# Editing a nanobody against Spiroplasma NusB

The target is the transcription antitermination protein NusB from Spiroplasma.

Target sequence: MEIKTTSNIARRKGLIKILYRFYILNCEDQRIKQELLDNFQLEFDEESIKVSLELFNKRLEYEDLASQLLSDNWTWNRIPNIFKAIIITGIFEIKDLEVPKTVVINEMVNLSRSYQPNLDSKFINAILDKID

Starting nanobody, numbered sequentially along the chain: QVQLVESGGGLVQPGGSLRLSCAASGFTSKYYVMGWFRQDPGKEREFVAALIWSDGSTAYADSVKGRFTISRDNAKNTLYLQMNNPKPEDTAVYYCARGSGYYLSRDPDEYYYWGQGTQVTVSS

This is the structural model for those sequences.
């Protein structure tokens, strides 16, 4: 079985998992990019690997965008790592994959509640709603 | 505004050929899947074919494999369905669809943008 096919849900969770690993490890982008190139993520096919690498190429840009959209009371470094991963994946889906914003918001809020049911996730909706 | 517009439908004789086109406009993403679906009144949309735009990978429903060909013209931002040797059971409204996945999905729920449809009628 040479190529794996993933659904949109599996892709979304996979991207969040890769970003979460990046944030938890507090490592350089190149470490995660190398893991992708070595095909550590066996749930991704070749196109999914390419898209994941593109996400890392845009990570800093999208972190800057998310930071600008936070209210004055918040800073990016205070955001829990899992929510950082959800927000950055959400921005990528809206801007680079052209998933409808309403779909992305609904899915990312649901995932945030699934991953961290005890944390308030209202700001995920607020940030993603402001993405053009 | 994003838009998908099908054309090329009509009446075709069994064993003949017809080519459907789907012009896309207003999209900016380079990571997407395009598909053709078809529908009889009162039934769910049926998968026909899909293509990942970036690399041209394709999938087909078993009922059309070997007879229909999905392709693209990147310069015209246009998806095609070449229908060779059509049969009366291929009669349907054909829809162009665009999804955002990395996956040759057969599930219409994975496609977020749809055209208006074009009628294909294969004479009996």
């Amino acid at each position: 079985m040479e190529i794996k096919t993933t659904s949109n849900i599996a892709r979304r969770k996979g991207l969040i998992k890769i970003l979460y690993r990046f944030y938890i490890l507090n490592c350089e982008d190149q470490r995660i990019k190398q893991e992708l190139l070595d095909n550590f993520q066996l749930e991704f096919d070749e196109e999914s690997i390419k898209v994941s690498l593109e996400l890392f190429n845009k990570r800093l840009e999208y972190e800057d965008l998310a930071s600008q959209l936070l209210s004055d009371n918040w800073t990016w470094n205070r955001i829990p790592n899992i929510f950082k991963a959800i927000i950055i994946t959400g921005i990528f889906e809206i801007k680079d994959l052209e998933v409808p914003k309403t779909v992305v918001i609904n899915e990312m809020v649901n995932l945030s509640r699934s991953y961290q049911p005890n944390l308030d996730s209202k700001f995920i909706n607020a940030i993603l709603d402001k993405i053009d | 505004q994003v838009q998908l517009v099908e054309s090329g439908g009509g009446l075709v004789q069994p064993g003949g050929s017809l080519r459907l086109s789907c012009a896309a406009s207003g999209f900016t993403s380079k990571y997407y899947v395009m598909g053709w679906f078809r529908q009889d009144p009162g039934k769910e949309r049926e998968f026909v074919a899909a293509l990942i735009w970036s690399d041209g990978s394709t999938a087909y429903a078993d009922s059309v494999k070997g007879r229909f060909t999905i392709s693209r013209d990147n310069a015209k931002n246009t998806l095609y369905l070449q229908m060779n040797n059509p049969k009366p059971e291929d009669t349907a409204v054909y829809y162009c669809a665009r999804g955002s996945g990395y996956y040759l999905s057969r599930d219409p729920d994975e496609y977020y943008y749809w055209g208006q449809g074009t009628q294909v009628t294969v004479s009996s």

All structures and binding changes here are computed predictions, and none has been checked by measurement.

## Variant 1

Thr28→Asn/Tyr102→Leu/Tyr103→Ser is predicted to strengthen the interaction with the target, and this variant becomes the current lead.

In CDR1, Asn28 keeps the backbone hydrogen bond to target Glu98 but loses threonine's side-chain bond. In CDR3, Tyr102 lies against target Glu47, Ser48 and Val51, while leucine retains only the Glu47 packing. Ser103 trades tyrosine's packing along target Thr5 to Ser7 for a hydrogen bond to the Thr6 backbone. Smaller side chains may let the loop settle better, though no single edit can be credited.

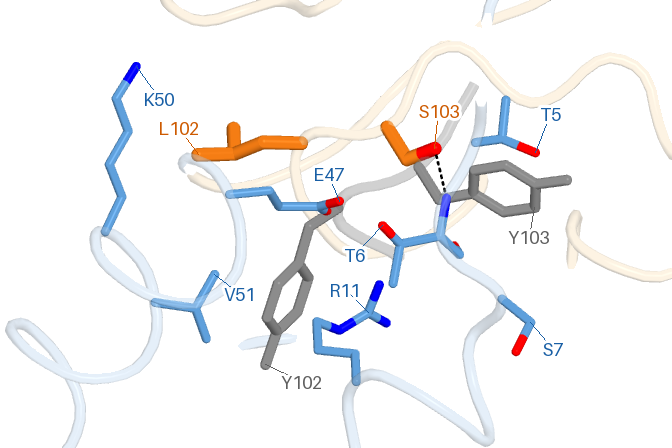
Tyr102→Leu/Tyr103→Ser near target Thr6, Glu47 and Val51, with old side chains gray, new ones orange and target residues blue. Dashes in these pictures mark polar contacts in a single prediction; the description keeps to bonds found in a majority of the models.

## Variant 2

The Asn28→His/Gly101→Lys/Ser103→His variant's predicted grip on the target is far looser than before.

In the current lead, Asn28 and Ser103 hydrogen-bond to target Glu98 and Thr6 respectively, and Gly101 in CDR3 grazes target Arg11 and Leu97. The variant has no reliable binding pose. Every replacement adds bulk, so crowding is plausible, but the effects cannot be separated.

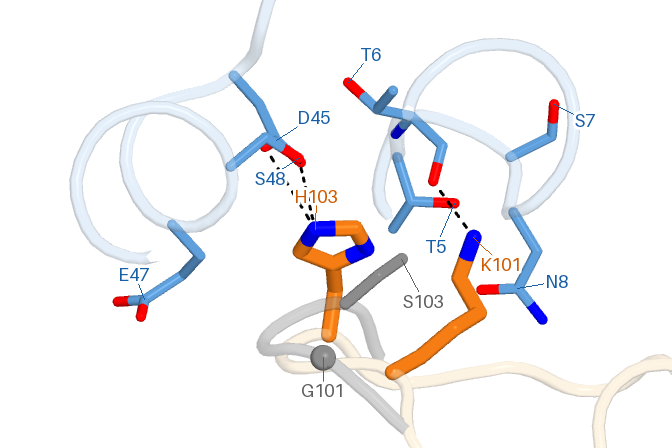
Gly101→Lys/Ser103→His near target Thr6, Asn8, Asp45 and Glu47.

## Variant 3

The binder with Glu110→Pro is expected to bind less avidly than the current lead.

Glu110 in CDR3 rests against target Ser7 and Asn8, hydrogen-bonding to Asn8 through both backbone and side chain. Proline, which has no backbone NH or polar side chain, only brushes Asn8. Binder Tyr112 also loses its bond to Asn8. A new bond from binder Ser54 to target Glu47 apparently does not compensate.

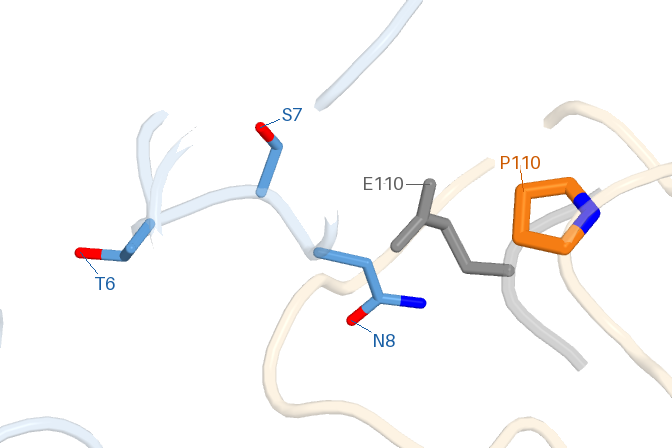
Glu110→Pro beside target Thr6, Ser7 and Asn8.

## Variant 4

For the Glu110→Tyr variant, the modelled interface binds better, and it becomes the current lead.

Tyrosine gives up glutamate's side-chain bonds to target Asn8 but keeps the backbone bond. Its packing extends to target Thr6 and Glu47, and it hydrogen-bonds to Glu47. Elsewhere, binder Ser100 gains bonds to the backbone of target Leu97 and Glu98, and binder Tyr112 bonds to target Arg12. A neutral ring with a hydroxyl probably suits the neighbourhood of Glu47 better than another carboxylate, while preserving the backbone bond that proline loses.

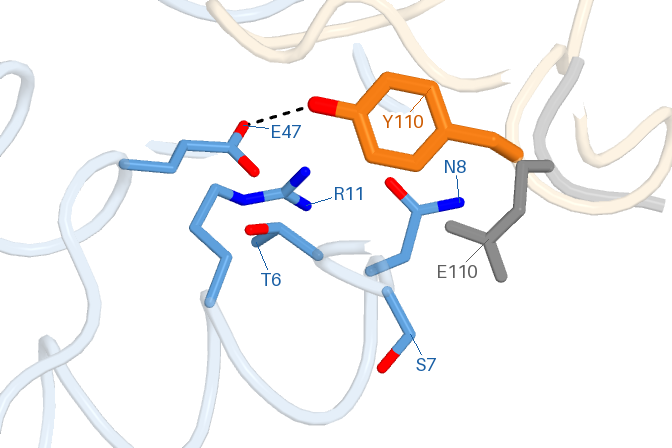
Glu110→Tyr among target Thr6, Ser7, Asn8 and Glu47.

## Variant 5

With Leu102→Tyr/Tyr110→Glu, the computed complex seems more loosely bound than the current lead.

Both edits restore starting residues. Tyr102 lies against target Glu47 and Val51, without leucine's backbone bond to Glu47 or its contact with target Lys50. Glu110 recovers its side-chain bonds to target Asn8 but loses Thr6 and Glu47, and the bonds just gained by binder Ser100 and Tyr112 disappear. Undoing the previous edit could explain the decline, so the role of position 102 remains uncertain.

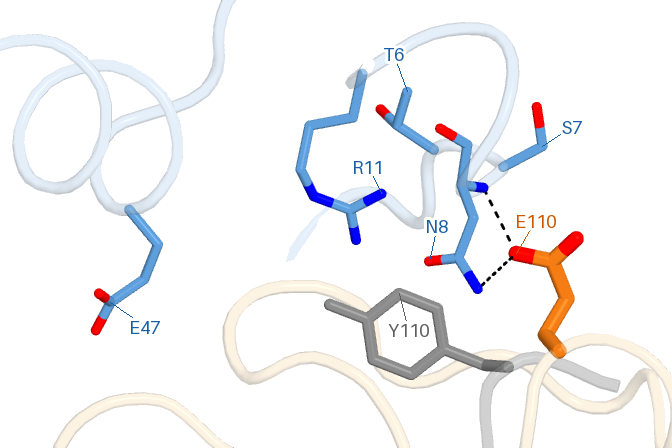
Tyr110→Glu beside target Thr6, Ser7, Asn8 and Glu47.

## Variant 6

The predicted verdict on Tyr31→Asp/Gly101→Asn/Arg106→Asn is greatly reduced binding.

In the current lead, Tyr31 in CDR1 hydrogen-bonds to target Glu54 and packs against it and Leu97. Gly101 and Arg106 in CDR3 only skim target Glu47 and Met1, respectively. The variant cannot be placed with confidence. Aspartate removes the ring and could repel Glu54, although losing the glycine may matter as much.

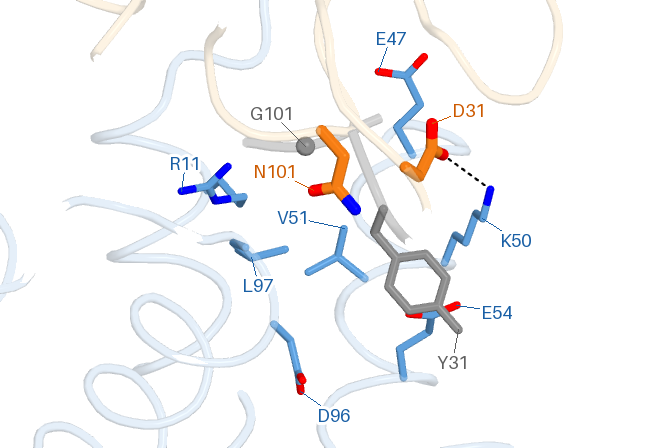
Tyr31→Asp/Gly101→Asn near target Glu47, Glu54 and Leu97.

## Variant 7

The thing to know about Tyr112→Arg is that it is predicted to weaken the interaction sharply.

Tyr112 in CDR3 covers target Val99, Pro100 and Val103 and hydrogen-bonds to target Asn8 and Arg12. No dependable pose emerges with arginine. A flexible, charged side chain is probably a poor substitute for a ring on this nonpolar patch, particularly with Arg12 nearby.

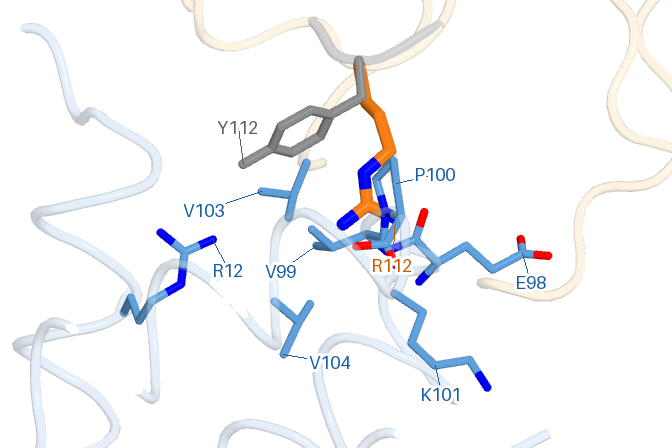
Tyr112→Arg laid onto the current lead's pose, near target Arg12, Val99, Pro100 and Val103.

## Variant 8

The Tyr112→Glu variant's modelled grip is much looser than the current lead's.

Glutamate could in principle pair with target Arg12, yet this variant also lacks a trustworthy pose. Since either charge fares badly, the likely common cause is the loss of tyrosine's fit against target Val99, Pro100 and Val103, together with its hydrogen bonds.

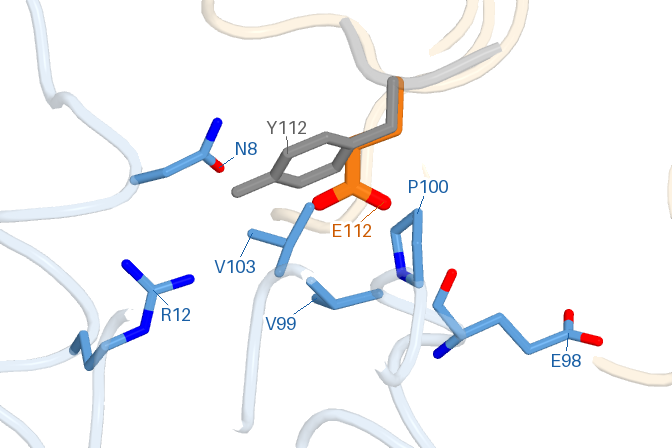
Tyr112→Glu laid onto the current lead's pose, near target Asn8, Arg12, Pro100 and Val103.

## Variant 9

The binder with Tyr31→Leu/Gly101→Pro is expected to bind far less avidly than the current lead.

Leucine stays hydrophobic but cannot reproduce tyrosine's hydrogen bond to target Glu54. Proline restricts the CDR3 backbone where glycine passes close to target Glu47. Either could be costly, and the variant's placement is too uncertain to tell which.

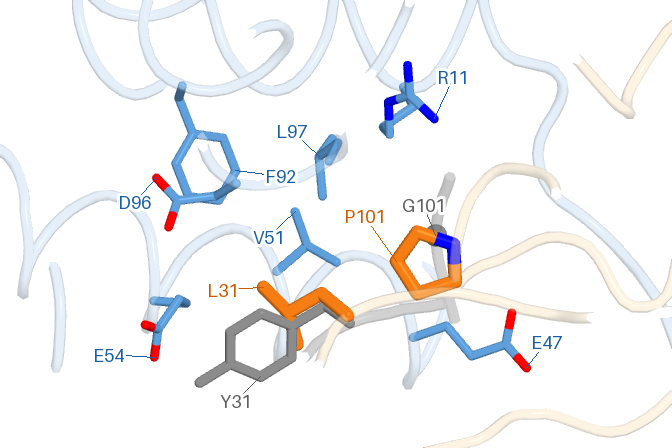
Tyr31→Leu/Gly101→Pro near target Arg11, Glu47, Glu54 and Leu97.

## Variant 10

For the Leu102→Arg/Tyr110→Gln variant, the interface is predicted to bind much worse.

Leu102 rests against target Lys50 and Val51, so arginine could bring like charges together. Glutamine can form hydrogen bonds but lacks the ring that Tyr110 lays along target Thr6 to Asn8 and Glu47. Both explanations rely on the old contacts, since the variant has no credible pose.

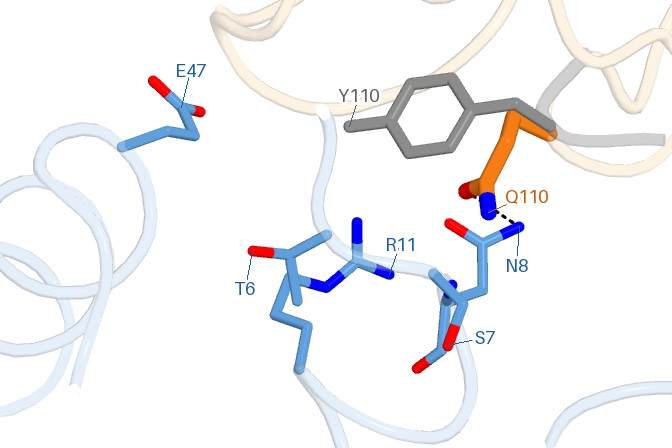
Tyr110→Gln beside target Thr6, Ser7, Asn8 and Glu47.

## Variant 11

With Asp109→Ile/Tyr112→Leu, the modelled complex seems far more loosely bound.

Asp109 in CDR3 makes only glancing contact with target Asn8. Leucine at 112 is nonpolar, like target Val99, Pro100 and Val103, but lacks tyrosine's reach and hydroxyl. The variant's contacts cannot be assigned reliably. Hydrophobicity alone may be insufficient at 112, though the edit at 109 could also be responsible.

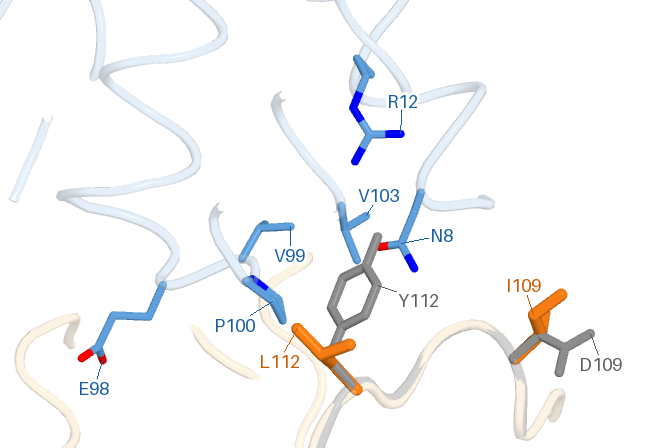
Asp109→Ile/Tyr112→Leu laid onto the current lead's pose, near target Asn8, Arg12, Val99 and Val103.

## Variant 12

The computed verdict on Arg98→Ser is severely reduced binding.

Binder Arg98, at the base of CDR3, forms a salt bridge with target Glu98. Serine is short and uncharged, and the variant finds no convincing pose. This isolated edit suggests that the bridge is an important anchor, although arginine may also support the loop's shape.

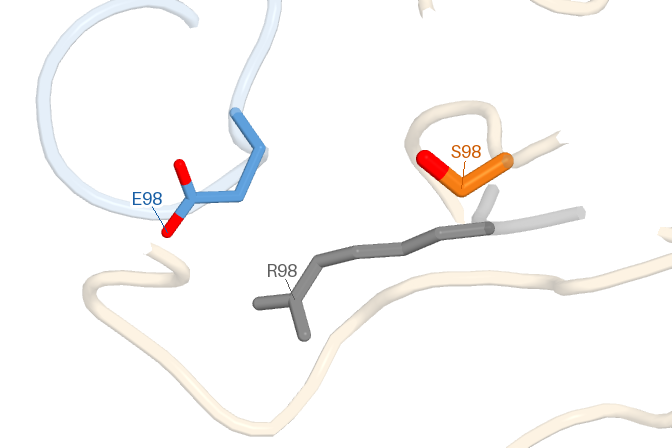
Binder Arg98→Ser opposite target Glu98.

## Variant 13

Tyr110→Gln/Tyr112→Asn is predicted to weaken the interaction with the target greatly.

Both tyrosines contact target Asn8, with Tyr110 extending to target Glu47 and Tyr112 to the patch around target Pro100. The amides remain able to hydrogen-bond but offer much less packing surface. That loss is a plausible cause, though there is no reliable pose to check it against.

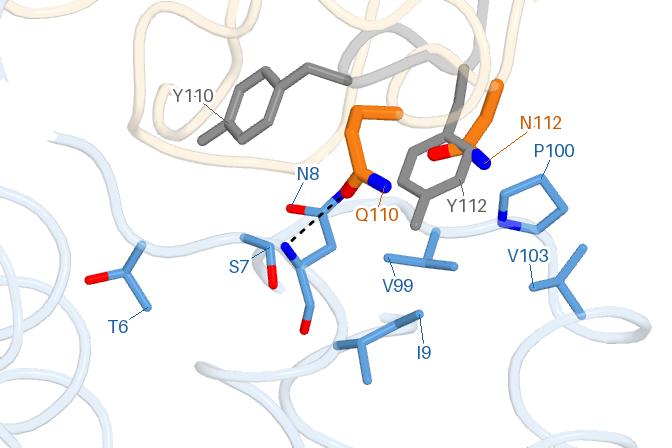
Tyr110→Gln/Tyr112→Asn near target Asn8, Val99, Pro100 and Val103.

## Variant 14

The Leu102→Glu variant's predicted grip is about as tight as before, and the current lead keeps leucine.

Glutamate retains the backbone bond to target Glu47 and exchanges packing against target Lys50 and Val51 for a salt bridge to Lys50. Binder Ser29 gains a bond to target Glu98 and loses its bond to the Asp96 backbone. The trades appear to cancel, suggesting that position 102 can use either packing or charge pairing.

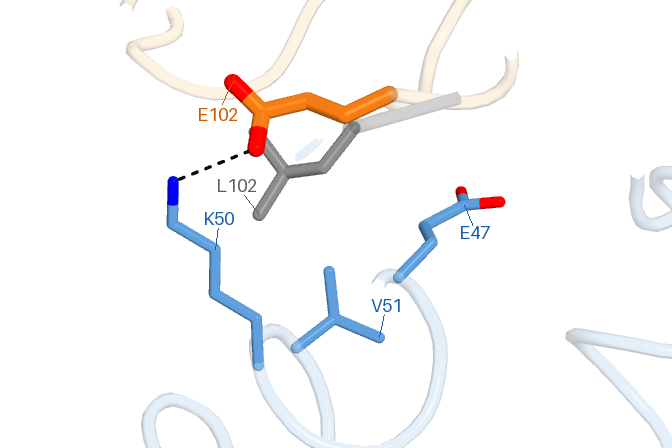
Leu102→Glu beside target Glu47, Lys50 and Val51.

## Variant 15

The binder with Phe27→Ile/Asn28→His/Tyr31→Lys is expected to bind much less avidly than the current lead.

Within CDR1, Ile27 loses most of phenylalanine's contact with target Glu98, while His28 keeps the backbone bond there. Lys31 forms a salt bridge with target Glu54 but leaves Leu97. In CDR3, Leu102 loses its bond to target Glu47 and its contact with Lys50, and Tyr110 no longer packs against target Thr6.

Binder Arg98 gains packing against target Glu98, and binder Ser103 bonds to target Asp45. These gains and the new bridge seem unable to offset the lost ring contacts and CDR3 changes, though no edit is isolated.

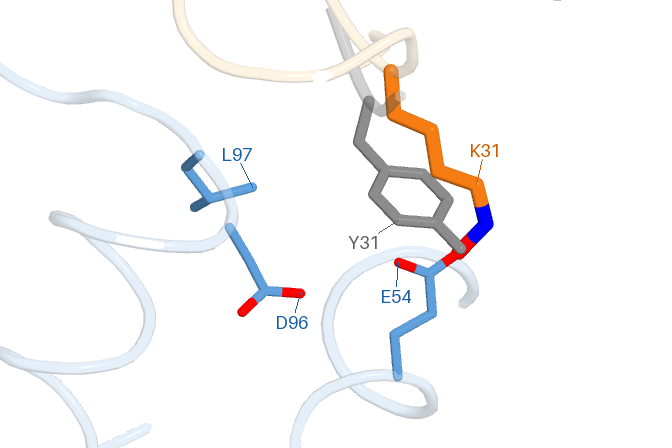
Tyr31→Lys beside target Glu54, Asp96 and Leu97.

## Variant 16

For the Gly101→Ser variant, the computed interface binds far worse.

Gly101 hardly reaches target Glu47, and the serine variant has no dependable pose, so contacts do not explain the result. The loop may need a backbone conformation favored by glycine, or may have no room for a side chain. Either would fit the earlier variants carrying lysine, asparagine or proline here.

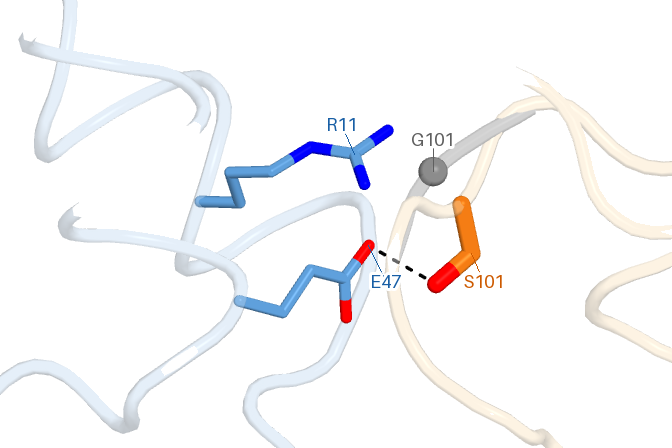
Gly101→Ser near target Arg11 and Glu47.

## Variant 17

With Asp55→Arg/Ala59→Arg, the modelled complex seems more tightly bound, and both edits are carried forward.

Neither of the old CDR2 residues contacts the target consistently. Arg55 now lies against target Glu47 and forms a salt bridge with it, despite the nearby positive charge of target Lys50. Arg59 reaches target Ile3.

Binder Tyr31 gains packing against target Val51 but loses its bond to Glu54, and binder Ser103 regains its bond to the target Thr6 backbone. Binder Leu102 loses its bond to target Glu47 and its contact with Lys50. Longer reach and charge pairing probably outweigh these losses, but the credit belongs to the pair.

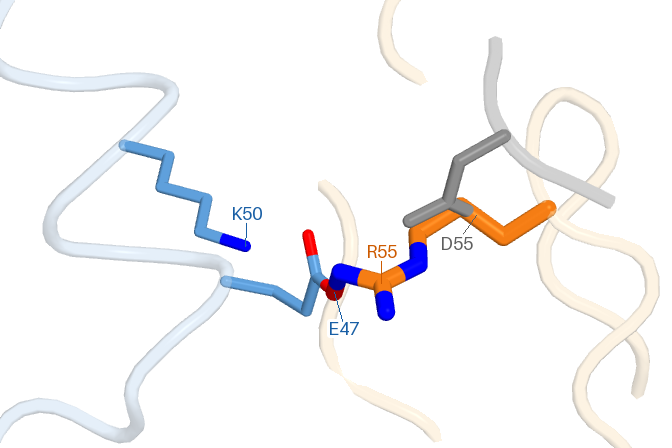
Asp55→Arg beside target Glu47 and Lys50.

## The resulting design

The best design overall is variant 17, which carries Thr28→Asn/Asp55→Arg/Ala59→Arg/Tyr102→Leu/Tyr103→Ser/Glu110→Tyr. It is predicted to bind far better than the starting nanobody, and its interface is modelled with confidence.

Final sequence: QVQLVESGGGLVQPGGSLRLSCAASGFNSKYYVMGWFRQDPGKEREFVAALIWSRGSTRYADSVKGRFTISRDNAKNTLYLQMNNPKPEDTAVYYCARGSGLSLSRDPDYYYYWGQGTQVTVSS

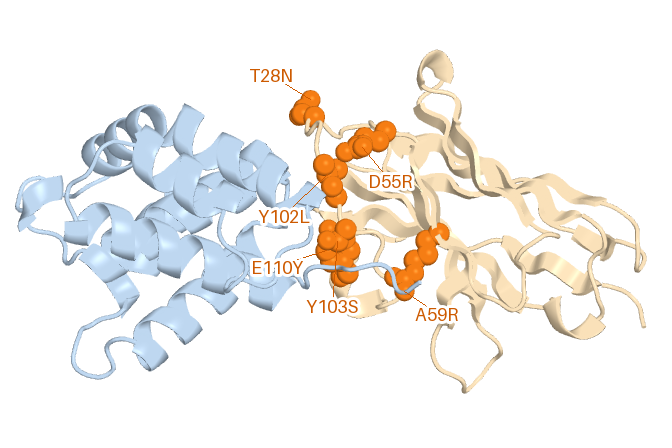
The whole final complex, with the target pale blue, the binder pale orange and side chains that differ from the start as orange spheres.

## What this target wants from a binder

The predictions most clearly favor keeping three CDR3 residues, each tested alone. Arg98 supplies a positive charge for target Glu98. Gly101 does not tolerate even serine. Tyr112 combines a ring for target Val99, Pro100 and Val103 with hydrogen bonds to target Asn8 and Arg12.

At binder position 110, they favor tyrosine over glutamate or proline. Its backbone bond and packing with target Asn8 persist in the final design, although its Glu47 contacts do not. Position 102 accepts leucine or glutamate about equally, as tested before the CDR2 edits.

Evidence from grouped edits is less specific. It favors keeping aromatic Phe27 and Tyr31 against target Glu98 and Leu97, a small polar residue at binder position 103 near target Thr6, and arginines at binder positions 55 and 59 reaching target Glu47 and Ile3.

The predictions argue against shortening Arg98, adding a side chain at 101, placing proline at 110 or putting either charge at 112. They also favor judging a new salt bridge by what it displaces: the bridge accompanies a gain where the old residue has no steady contact, but not where existing packing is given up.